# Shaping an antibody interface against a Fibrobacter protein

The target is ABC-three component system middle component 7 from Fibrobacter, or possibly one domain of it. Its binding site is largely helical, mixing hydrophobic and acidic side chains, with loops alongside.

Target sequence: MNLPDKFTTFNDSSLSKIPIVLNGIRNGMCNPVMLWEEKKENFDNISEFVEVLDILFSVGKITMDEKRGVLEYAD

The starting binder is an antibody Fv: VH: QVQLVQSGAEVKKPGASVKVSCKVSGYNFTFKIDHWVRQAPGKGLEWMGGFIRLLGSTIYAQKFQGRVTMTEDTSTDTAYMELSSLRSEDTAVYYCATARIFSLLSFIIGPWGRGTLVTVSS VL: QSALTQPPSASGSPGQSVTISCTGTSSIVGSLPKVSWYQQHPGKAPKLMIYEVSKRPSGVPDRFSGSKSGNTASLTVSGLQAEDEADYYCSSYDKALDQQVFGTGTKVTVL

In silico complex, binder last:
């Protein structure tokens, strides 16, 4: 049975929360600490928020300006 | 190459605190977690918590909530774990470990330090 | 106390296969996409052998394989060799507690 590969990749609830994070960044909440504090009620826990960031980085939707410490939307 | 160098062994009395350091070299990523894992003699691995560098935030295992503090000095790439109100059952080897990055497909702990023995005895 | 239960020991002769189970609740193994396995020789730090249920890091021989079914993950060590004698731990994320967990550990003996 090969269903585990699909289930080992993502939490379904994390995928549904991508718009929350992405829209926050698009609307100027690009400091990661501020984004978490503003949006944390939408997440079960901080690990879920970090997983959403990881997804967005992995698919190339966001990048990081490390000198300024901010997230950037990569259209 | 990543190298984790931990502080030396410590002997403590019950009720004291211990602060273990873990210097990370050859590894400089914004998206890292510093994990702390302990192992009592002859026992299994026990995850204590992690420090999320990007957020300056921590996740502590419930068992240690209120007794543990995990921090990082980013100027020296040194992680710290402080455990307070020590008891004899806190005698263990304390490992630091780091994850290079959250990746889409992995939930990995490592590479690991060599461990720091903390002995709590009266 | 660990929410991931492993048998305390397993054994096999050289060349045989040994399978180690790791059983948790649906909130840990069944619903979560990520299970890892670690090998630990005496006096050494753990070494990652399997991540994301079945993937091997570079340098880990293909005789180490992993799988998951329901609430149980499995590590199989085929072609058993003397250096495979070690303690093995599964690890996963406990969503209910928002923490990483290690299994109870399995000592593998090569006969």
């Amino acid at each position: 049975m090969n269903l585990p590969d699909k289930f080992t990749t993502f939490n379904d609830s994390s995928l549904s929360k991508i718009p929350i994070v992405l829209n926050g960044i698009r609307n100027g909440m690009c400091n990661p600490v501020m984004l978490w504090e503003e949006k944390k009620e939408n997440f079960d826990n901080i690990s879920e928020f970090v997983e959403v960031l990881d997804i967005l980085f992995s698919v190339g939707k966001i990048t990081m300006d490390e000198k300024r410490g901010v997230l950037e939307y990569a259209d | 190459q990543v190298q984790l160098v931990q502080s030396g062994a410590e002997v403590k009395k019950p009720g004291a605190s211990v602060k273990v350091s873990c210097k990370v070299s050859g590894y400089n990523f914004t998206f890292k977690i510093d994990h702390w894992v302990r192992q009592a003699p002859g026992k299994g691995l026990e995850w204590m918590g992690g420090f999320i560098r990007l957020l300056g935030s921590t996740i502590y295992a419930q068992k240690f909530q209120g007794r543990v503090t995990m921090t990082e000095d980013t100027s020296t790439d040194t992680a710290y774990m402080e455990l307070s109100s020590l008891r004899s059952e806190d005698t263990a080897v304390y490992y630091c470990a780091t994850a290079r990055i959250f990746s889409l497909l992995s939930f990995i702990i490592g590479p690991w330090g060599r461990g720091t023995l903390v002995t709590v005895s009266s | 106390q660990s929410a991931l239960t492993q048998p305390p020991s397993a054994s096999g002769s050289p060349g045989q296969s040994v399978t180690i189970s790791c059983t948790g609740t649906s909130s840990i193994v069944g619903s979560l996409p990520k299970v890892s396995w670690y090998q630990q020789h005496p006096g050494k730090a753990p070494k990652l052998m399997i991540y994301e249920v079945s993937k091997r890091p570079s340098g880990v021989p293909d005789r180490f394989s992993g799988s998951k079914s329901g609430n149980t993950a499995s590590l199989t060590v085929s072609g058993l060799q003397a250096e495979d004698e070690a303690d093995y731990y599964c690890s996963s994320y406990d969503k209910a507690l928002d923490q990483q967990v290690f299994g109870t550990g399995t000592k593998v003996t090569v006969l």

All structures here are computed rather than measured, so every effect on binding is a prediction. Binder residues carry H: for the heavy chain or L: for the light chain, and target residues have no prefix. Numbering is sequential along each chain. Every round builds on the best design so far.

## CDR-H3 and CDR-L3

H:Leu105 and H:Ser106 make no lasting contact with the target. If H:L105H + H:S106L went into CDR-H3, would the complex be more or less stable?

Far more stable, by prediction, and this becomes the best design so far. H:Leu106 rests against Val50 and Glu51, while H:His105 grazes Asp54. H:Leu104 also reaches Asp54, and L:Lys95 gains contact with Asp44 and a backbone hydrogen bond to Asn45. Leucine plausibly covers nonpolar helix surface that serine cannot, though neither mutation is tested alone.

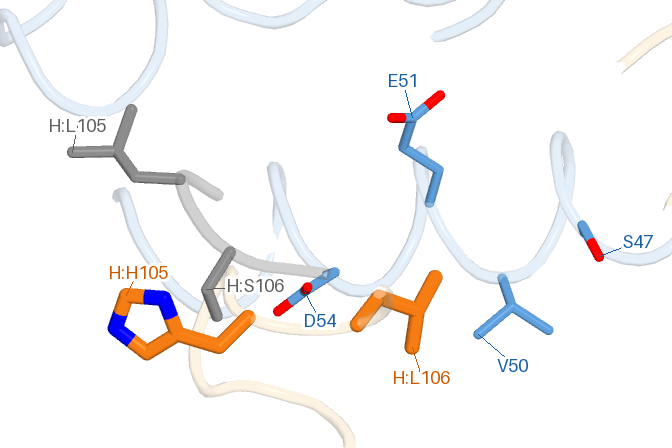
H:L105H + H:S106L near Val50, Glu51 and Asp54, with the old binder laid onto the new pose (old side chains gray, new ones orange, target residues blue). The close-ups each come from a single predicted structure, whose polar contacts are dashed; the text counts only contacts that most of the models share.

In CDR-L3, L:Asp98 lies against Asn45 and hydrogen-bonds to Ser47. Does L:D98Y disrupt association with the target?

Yes, predicted association is severely disrupted, so aspartate stays. The variant cannot be placed reliably on the target. A bulky ring may not fit this polar spot.

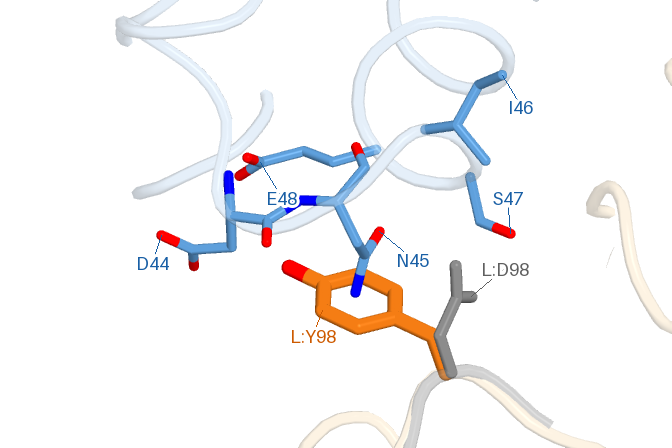
L:D98Y laid onto the earlier design's pose, near Asn45 and Ser47.

H:Leu104 touches Lys6, Phe7, Phe10, Asp54 and Ser58, and its backbone hydrogen-bonds to Asp54. Good or bad for binding: H:L104V?

Very bad, as modelled, and it is dropped. Valine holds no steady contact, and the backbone bonds from H:Phe102 and H:Ser103 to Asp54 vanish, although L:Leu32 picks up Asn11. Leucine's reach and shape probably help seat the whole loop.

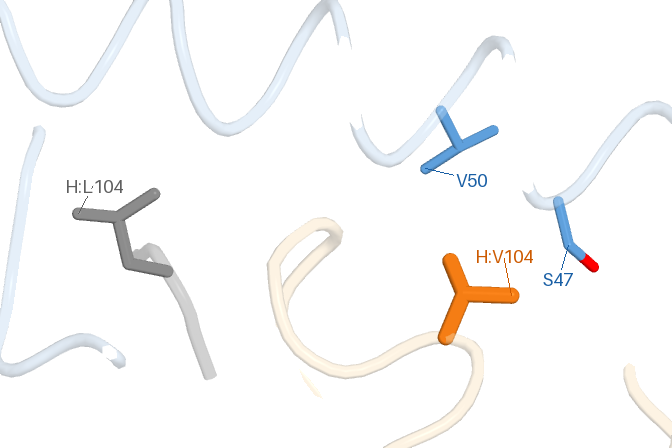
H:L104V with Ser47 and Val50, the old binder laid onto the new pose.

## The heavy chain on the hydrophobic surface

H:Phe31 of CDR-H1 leans on Met64 and Glu66. Is binding worse or better with H:F31V?

Predicted binding is far worse, and phenylalanine is kept. No dependable pose emerges, but valine may be too small to replace the ring's broad surface.

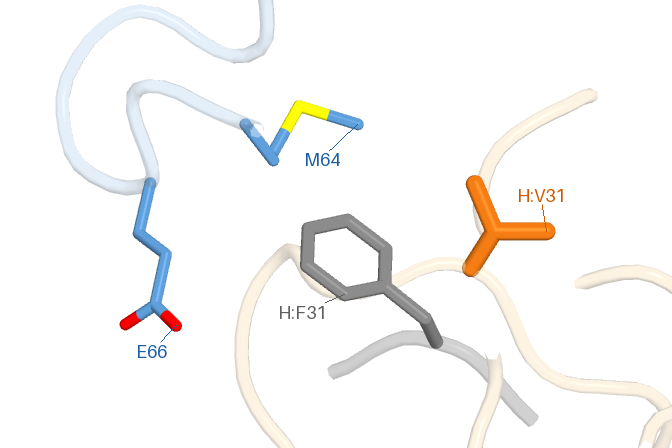
H:F31V beside Met64 and Glu66.

H:Ser103 bonds to Asp54 through its backbone, while H:Phe31 meets Met64 and Glu66. Would H:F31L + H:S103Y make the complex more or less stable?

Less stable in the model, so neither is kept. H:Leu31 touches Phe57 instead, and H:Tyr103 only brushes Asp54. H:Phe102 loses Leu53 and its bond to Asp54, and H:Leu104 loses Phe7. CDR-H3 seems to be unsettled, through either mutation or both.

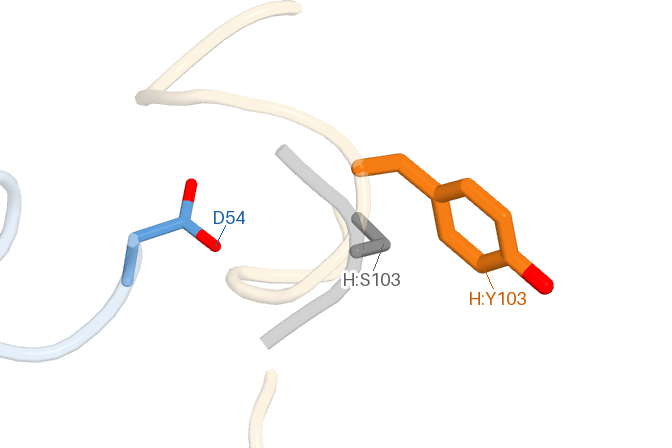
H:S103Y beside Asp54.

H:Phe102 contacts Leu53, Asp54 and Phe57, with a backbone hydrogen bond to Asp54. Does H:F102Q disrupt association?

Yes, a large disruption is predicted, and it is set aside. Glutamine retains only Phe57, which H:Phe31 now also touches. H:Leu104 loses Phe7, and L:Tyr93 loses its bond to Asn45. A polar amide is probably costly to bury among these hydrophobic side chains.

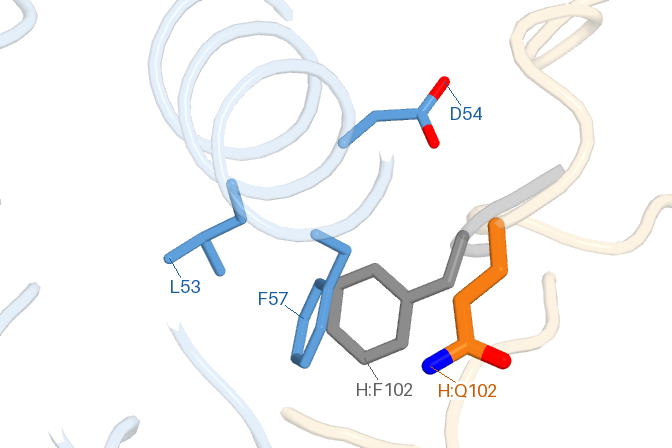
H:F102Q beside Leu53, Asp54 and Phe57.

H:Leu55 of CDR-H2 nestles among Pro32, Ile46 and Phe49, and H:Ser103 has its backbone bond to Asp54. Good or bad for binding: H:L55M + H:S103K?

Very bad, by prediction, and both are discarded. The pose is too uncertain to show why. Flexible methionine may fit the patch less snugly, or the long lysine may disturb CDR-H3.

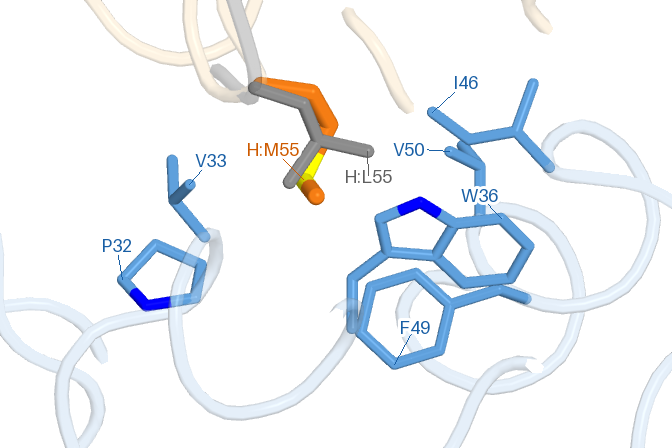
H:L55M among Pro32, Trp36, Ile46 and Phe49.

## Around Asn45, Ile46 and Ser47

L:Glu52 of CDR-L2 touches Thr9, and L:Asp98 engages Asn45 and Ser47. Is binding worse or better with L:E52S + L:D98S?

It is expected to be far worse, so both acids remain. No trustworthy placement is found. Each mutation shortens a side chain and removes a negative charge, but their effects cannot be separated.

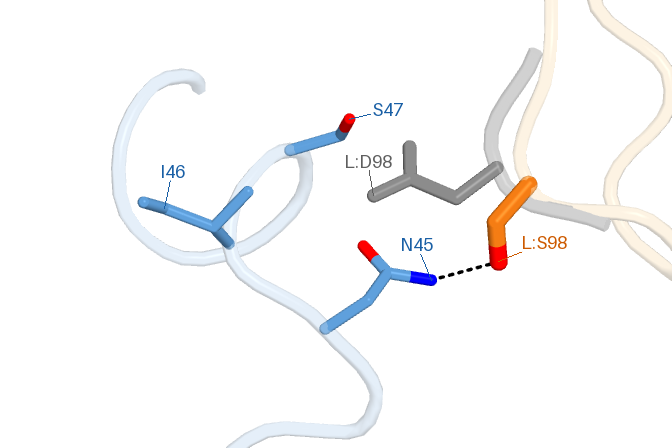
L:D98S near Asn45, Ile46 and Ser47.

H:Leu106 covers Val50 and Glu51, while L:Asp98 bonds to Ser47. If H:L106I + L:D98S went in, would the complex be more or less stable?

Far less stable, as computed, and the pair is dropped. The new contacts are uncertain. L:D98S is shared with the previous round and so is suspect, though isoleucine's branching near the backbone could also hurt.

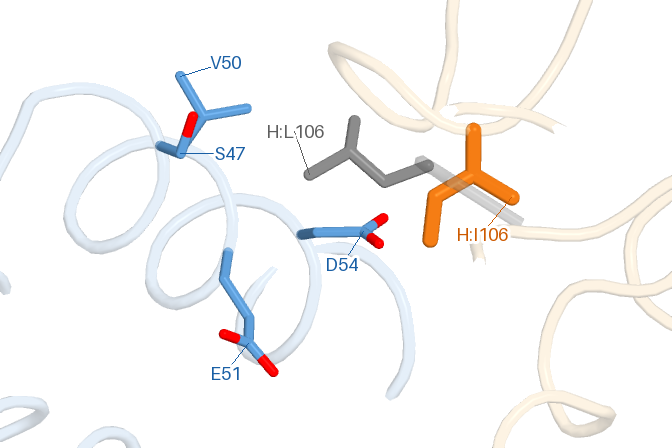
H:L106I near Val50, Glu51 and Asp54.

H:Phe31 sits on Met64 and Glu66, and H:Leu55 on Pro32, Ile46 and Phe49. Does H:F31W + H:L55R disrupt association?

Yes, modelled association suffers greatly, and neither is carried forward. The binder finds no convincing position. Arginine would bring a charge onto a hydrophobic patch, and tryptophan may be too bulky.

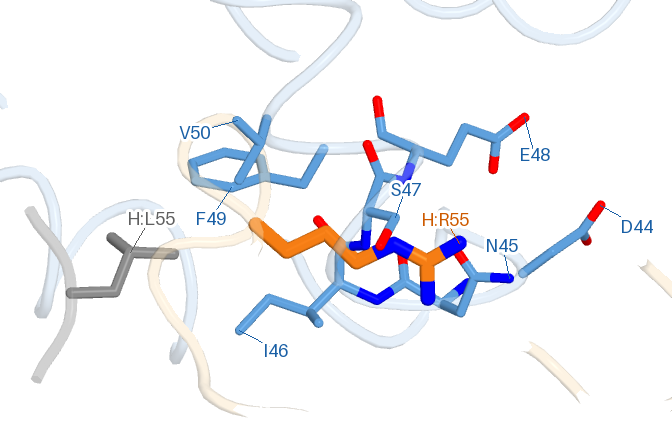
H:L55R laid onto the earlier design's pose, near Ile46, Phe49 and Val50.

H:Thr30 of CDR-H1 hydrogen-bonds to Glu66, while L:Tyr93 of CDR-L3 bonds to Asn45 and touches Ser47. Good or bad for binding: H:T30V + L:Y93H?

Good, by prediction, and both join the best design so far. Those hydrogen bonds disappear, leaving H:Val30 skimming Glu66 and L:His93 skimming Ser47. However, H:Phe107 now meets Ser47, and L:Lys34 meets Phe10. The benefit may come from neighbours settling closer, and neither mutation can take sole credit.

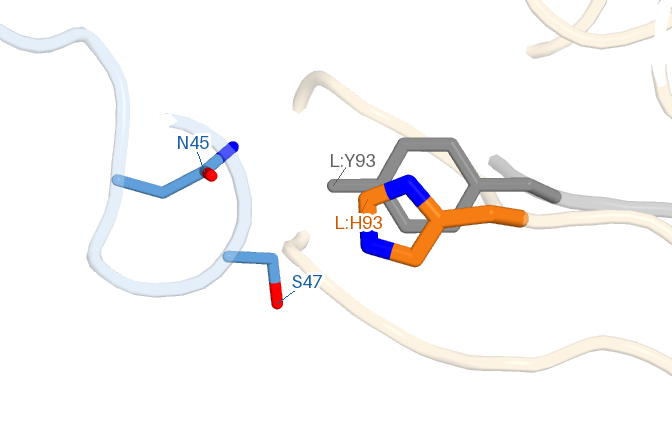
L:Y93H beside Asn45 and Ser47.

In CDR-H2, H:Leu54 touches Pro32 and Met64, and H:Leu55 touches Pro32, Ile46 and Phe49. Is binding worse or better with H:L54V + H:L55V?

Far worse in the model, so the leucines stay. H:Val54 keeps Pro32 but loses Met64, and H:Val55 trades Pro32 for Trp36. Valine is also hydrophobic, which suggests that length and shape matter here.

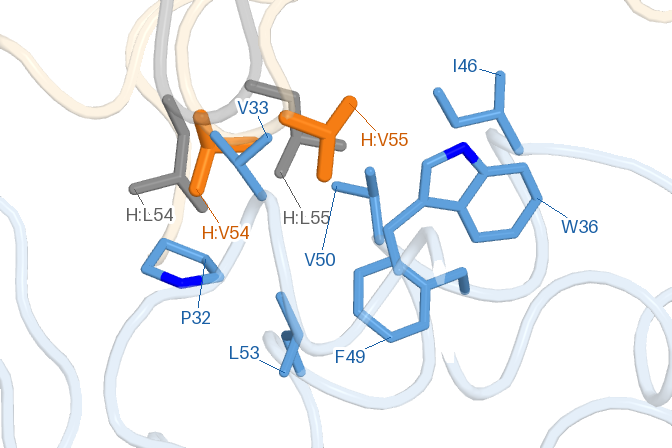
H:L54V + H:L55V near Pro32, Trp36, Ile46 and Phe49.

## The target's loops and their neighbours

H:Leu104 spans Lys6, Phe7, Phe10, Asp54 and Ser58. In CDR-L1, L:Lys34 touches Thr9 and Phe10 and forms a salt bridge with Glu51. Would H:L104H + L:K34A leave the complex more or less stable?

Less stable, by prediction, and neither is adopted. H:His104 merely grazes Asp54, L:Ala34 has no lasting contact, and H:Ser103 loses its bond to Asp54. Lost packing and charge pairing probably outweigh a new hydrogen bond from L:Lys95 to Ser13.

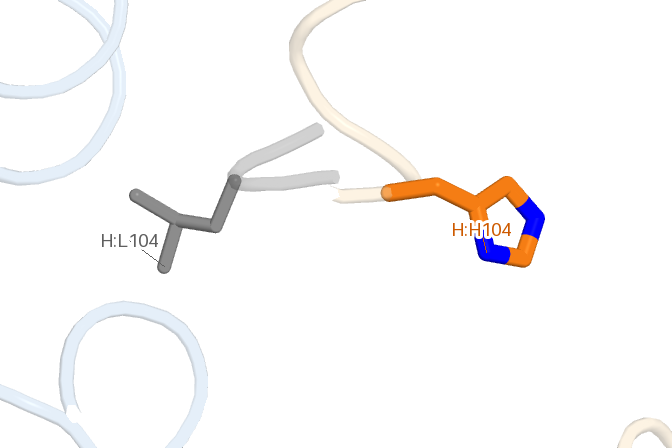
H:L104H, with the old binder laid onto the new pose and no target residue near enough to draw.

H:Leu55 occupies the patch at Pro32, Ile46 and Phe49, and L:Asp98 holds Asn45 and Ser47. Does H:L55M + L:D98T disrupt association?

Yes, it is predicted to do so severely, and the pair is discarded. Without a reliable pose, contacts offer no explanation. Methionine has now appeared in two unfavourable pairs, though never alone.

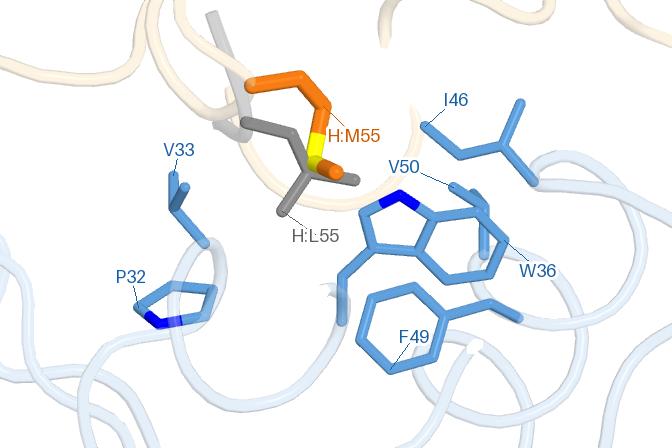
H:L55M near Pro32, Ile46, Phe49 and Val50.

H:Leu104 lies by Phe7 and Phe10 with its backbone bonded to Asp54, while L:Asp98 meets Asn45 and Ser47. Good or bad for binding: H:L104P + L:D98S?

Very bad, as computed, so both are dropped. L:Ser98 preserves aspartate's contacts, but H:Pro104 has no steady partner. H:Phe102 loses its bond to Asp54 and H:Leu106 loses Val50, although H:Ser103 gains a bond to Asp54. Proline lacks a backbone NH to donate and may distort the loop, though the serine could share the blame.

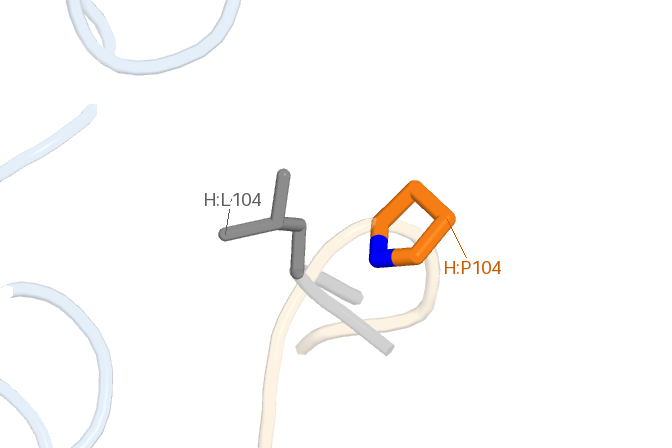
H:L104P, with the old binder laid onto the new pose and no target residue within drawing range.

L:Pro33 of CDR-L1 rests on Thr9, and L:Asp98 touches Asn45 and bonds to Ser47. Is binding worse or better with L:P33T + L:D98E?

Predicted binding is far worse, and neither is kept. L:Glu98 retains its partners and adds a bond to the Ser47 backbone, but L:Thr33 hardly reaches Thr9. H:Phe107 loses Ser47, and L:Lys95 loses Asp44. The longer acid may displace its neighbours, or CDR-L1 may need proline's rigidity.

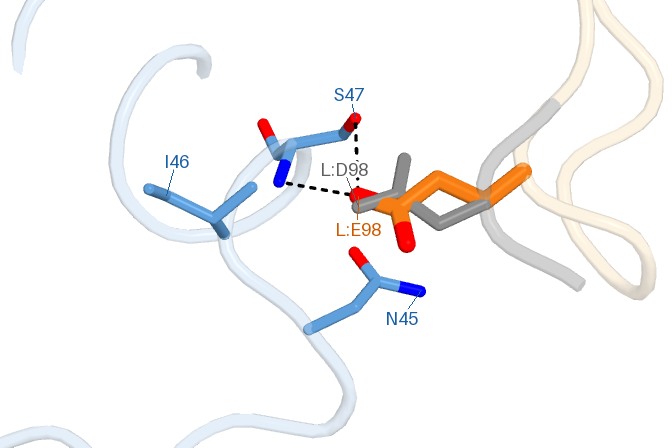
L:D98E beside Asn45, Ile46 and Ser47.

## Around Phe57 and Glu66

H:Phe102 lies against Leu53, Asp54 and Phe57, its backbone bonded to Asp54. If H:F102G went into the binder, would the complex be more or less stable?

More stable, by prediction, making this the best design so far. Glycine keeps the backbone bond, H:Ile101 takes over Leu53 and Phe57, and H:Phe31 exchanges Glu66 for Phe57. Removing the side chain apparently lets hydrophobic neighbours fill the space, whereas glutamine leaves a polar group in the way.

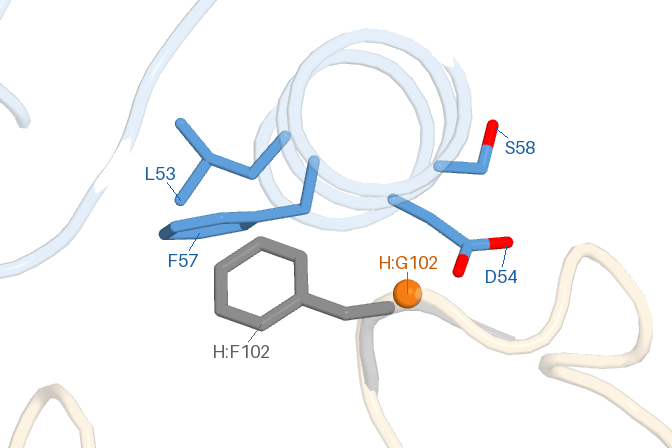
H:F102G beside Leu53, Asp54, Phe57 and Ser58.

H:Val30 now rests against Glu66. Does H:V30P disrupt association?

No, modelled association is about the same, and valine stays. Proline touches both Met64 and Glu66, while H:Asn28 loses its hydrogen bond to Glu66. The gain and loss may cancel.

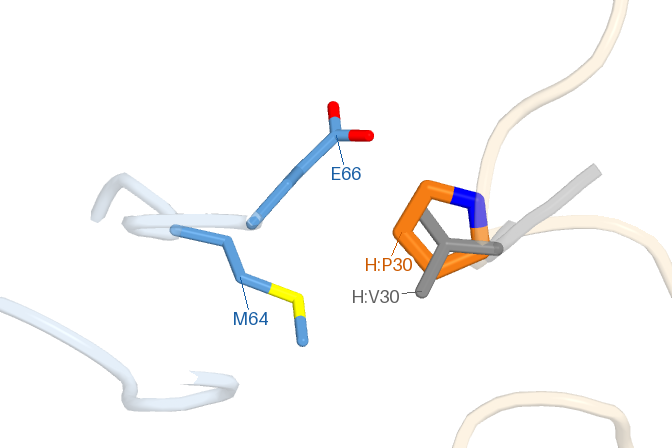
H:V30P beside Met64 and Glu66.

## The whole interface

The best design overall carries H:T30V + H:F102G + H:L105H + H:S106L + L:Y93H and is predicted to bind far better than the start.

Its sequence: VH: QVQLVQSGAEVKKPGASVKVSCKVSGYNFVFKIDHWVRQAPGKGLEWMGGFIRLLGSTIYAQKFQGRVTMTEDTSTDTAYMELSSLRSEDTAVYYCATARIGSLHLFIIGPWGRGTLVTVSS VL: QSALTQPPSASGSPGQSVTISCTGTSSIVGSLPKVSWYQQHPGKAPKLMIYEVSKRPSGVPDRFSGSKSGNTASLTVSGLQAEDEADYYCSSHDKALDQQVFGTGTKVTVL

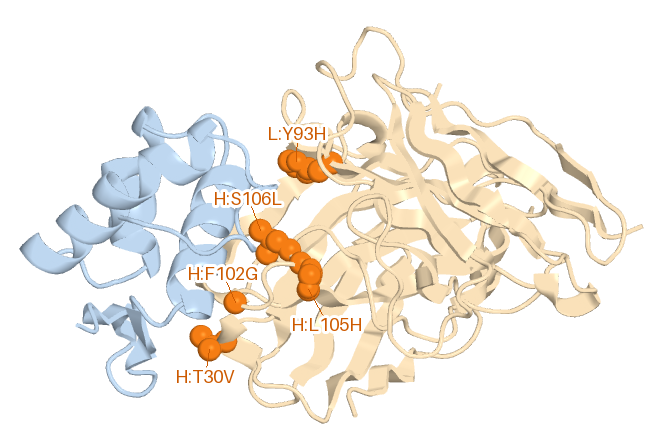
The final complex, with the target pale blue, the binder pale orange and side chains that differ from the start as orange spheres.

The predictions favor a CDR-H3 whose backbone at H:Gly102, H:Ser103 and H:Leu104 hydrogen-bonds to Asp54, with aliphatic side chains around it. H:Leu104 reaches Phe7 and Phe10, H:Leu106 covers Val50 and Glu51, and H:Ile101 lies on Leu53 and Phe57, apparently given room by the glycine.

They also favor the aromatic H:Phe31 against Phe57 and Met64, and the full reach of H:Leu54 and H:Leu55 around Pro32. On the polar side, the short, acidic L:Asp98 suits Asn45 and Ser47, while L:Lys95 pairs with Asp44 and Glu48. H:Val30 is more tolerant, accepting proline.

The clearest things to avoid are valine in place of H:Leu104 or H:Phe31, glutamine at H:102 and tyrosine at L:98. Evidence from paired mutations also argues against shorter or charged replacements for the CDR-H2 leucines, and against large side chains at H:103.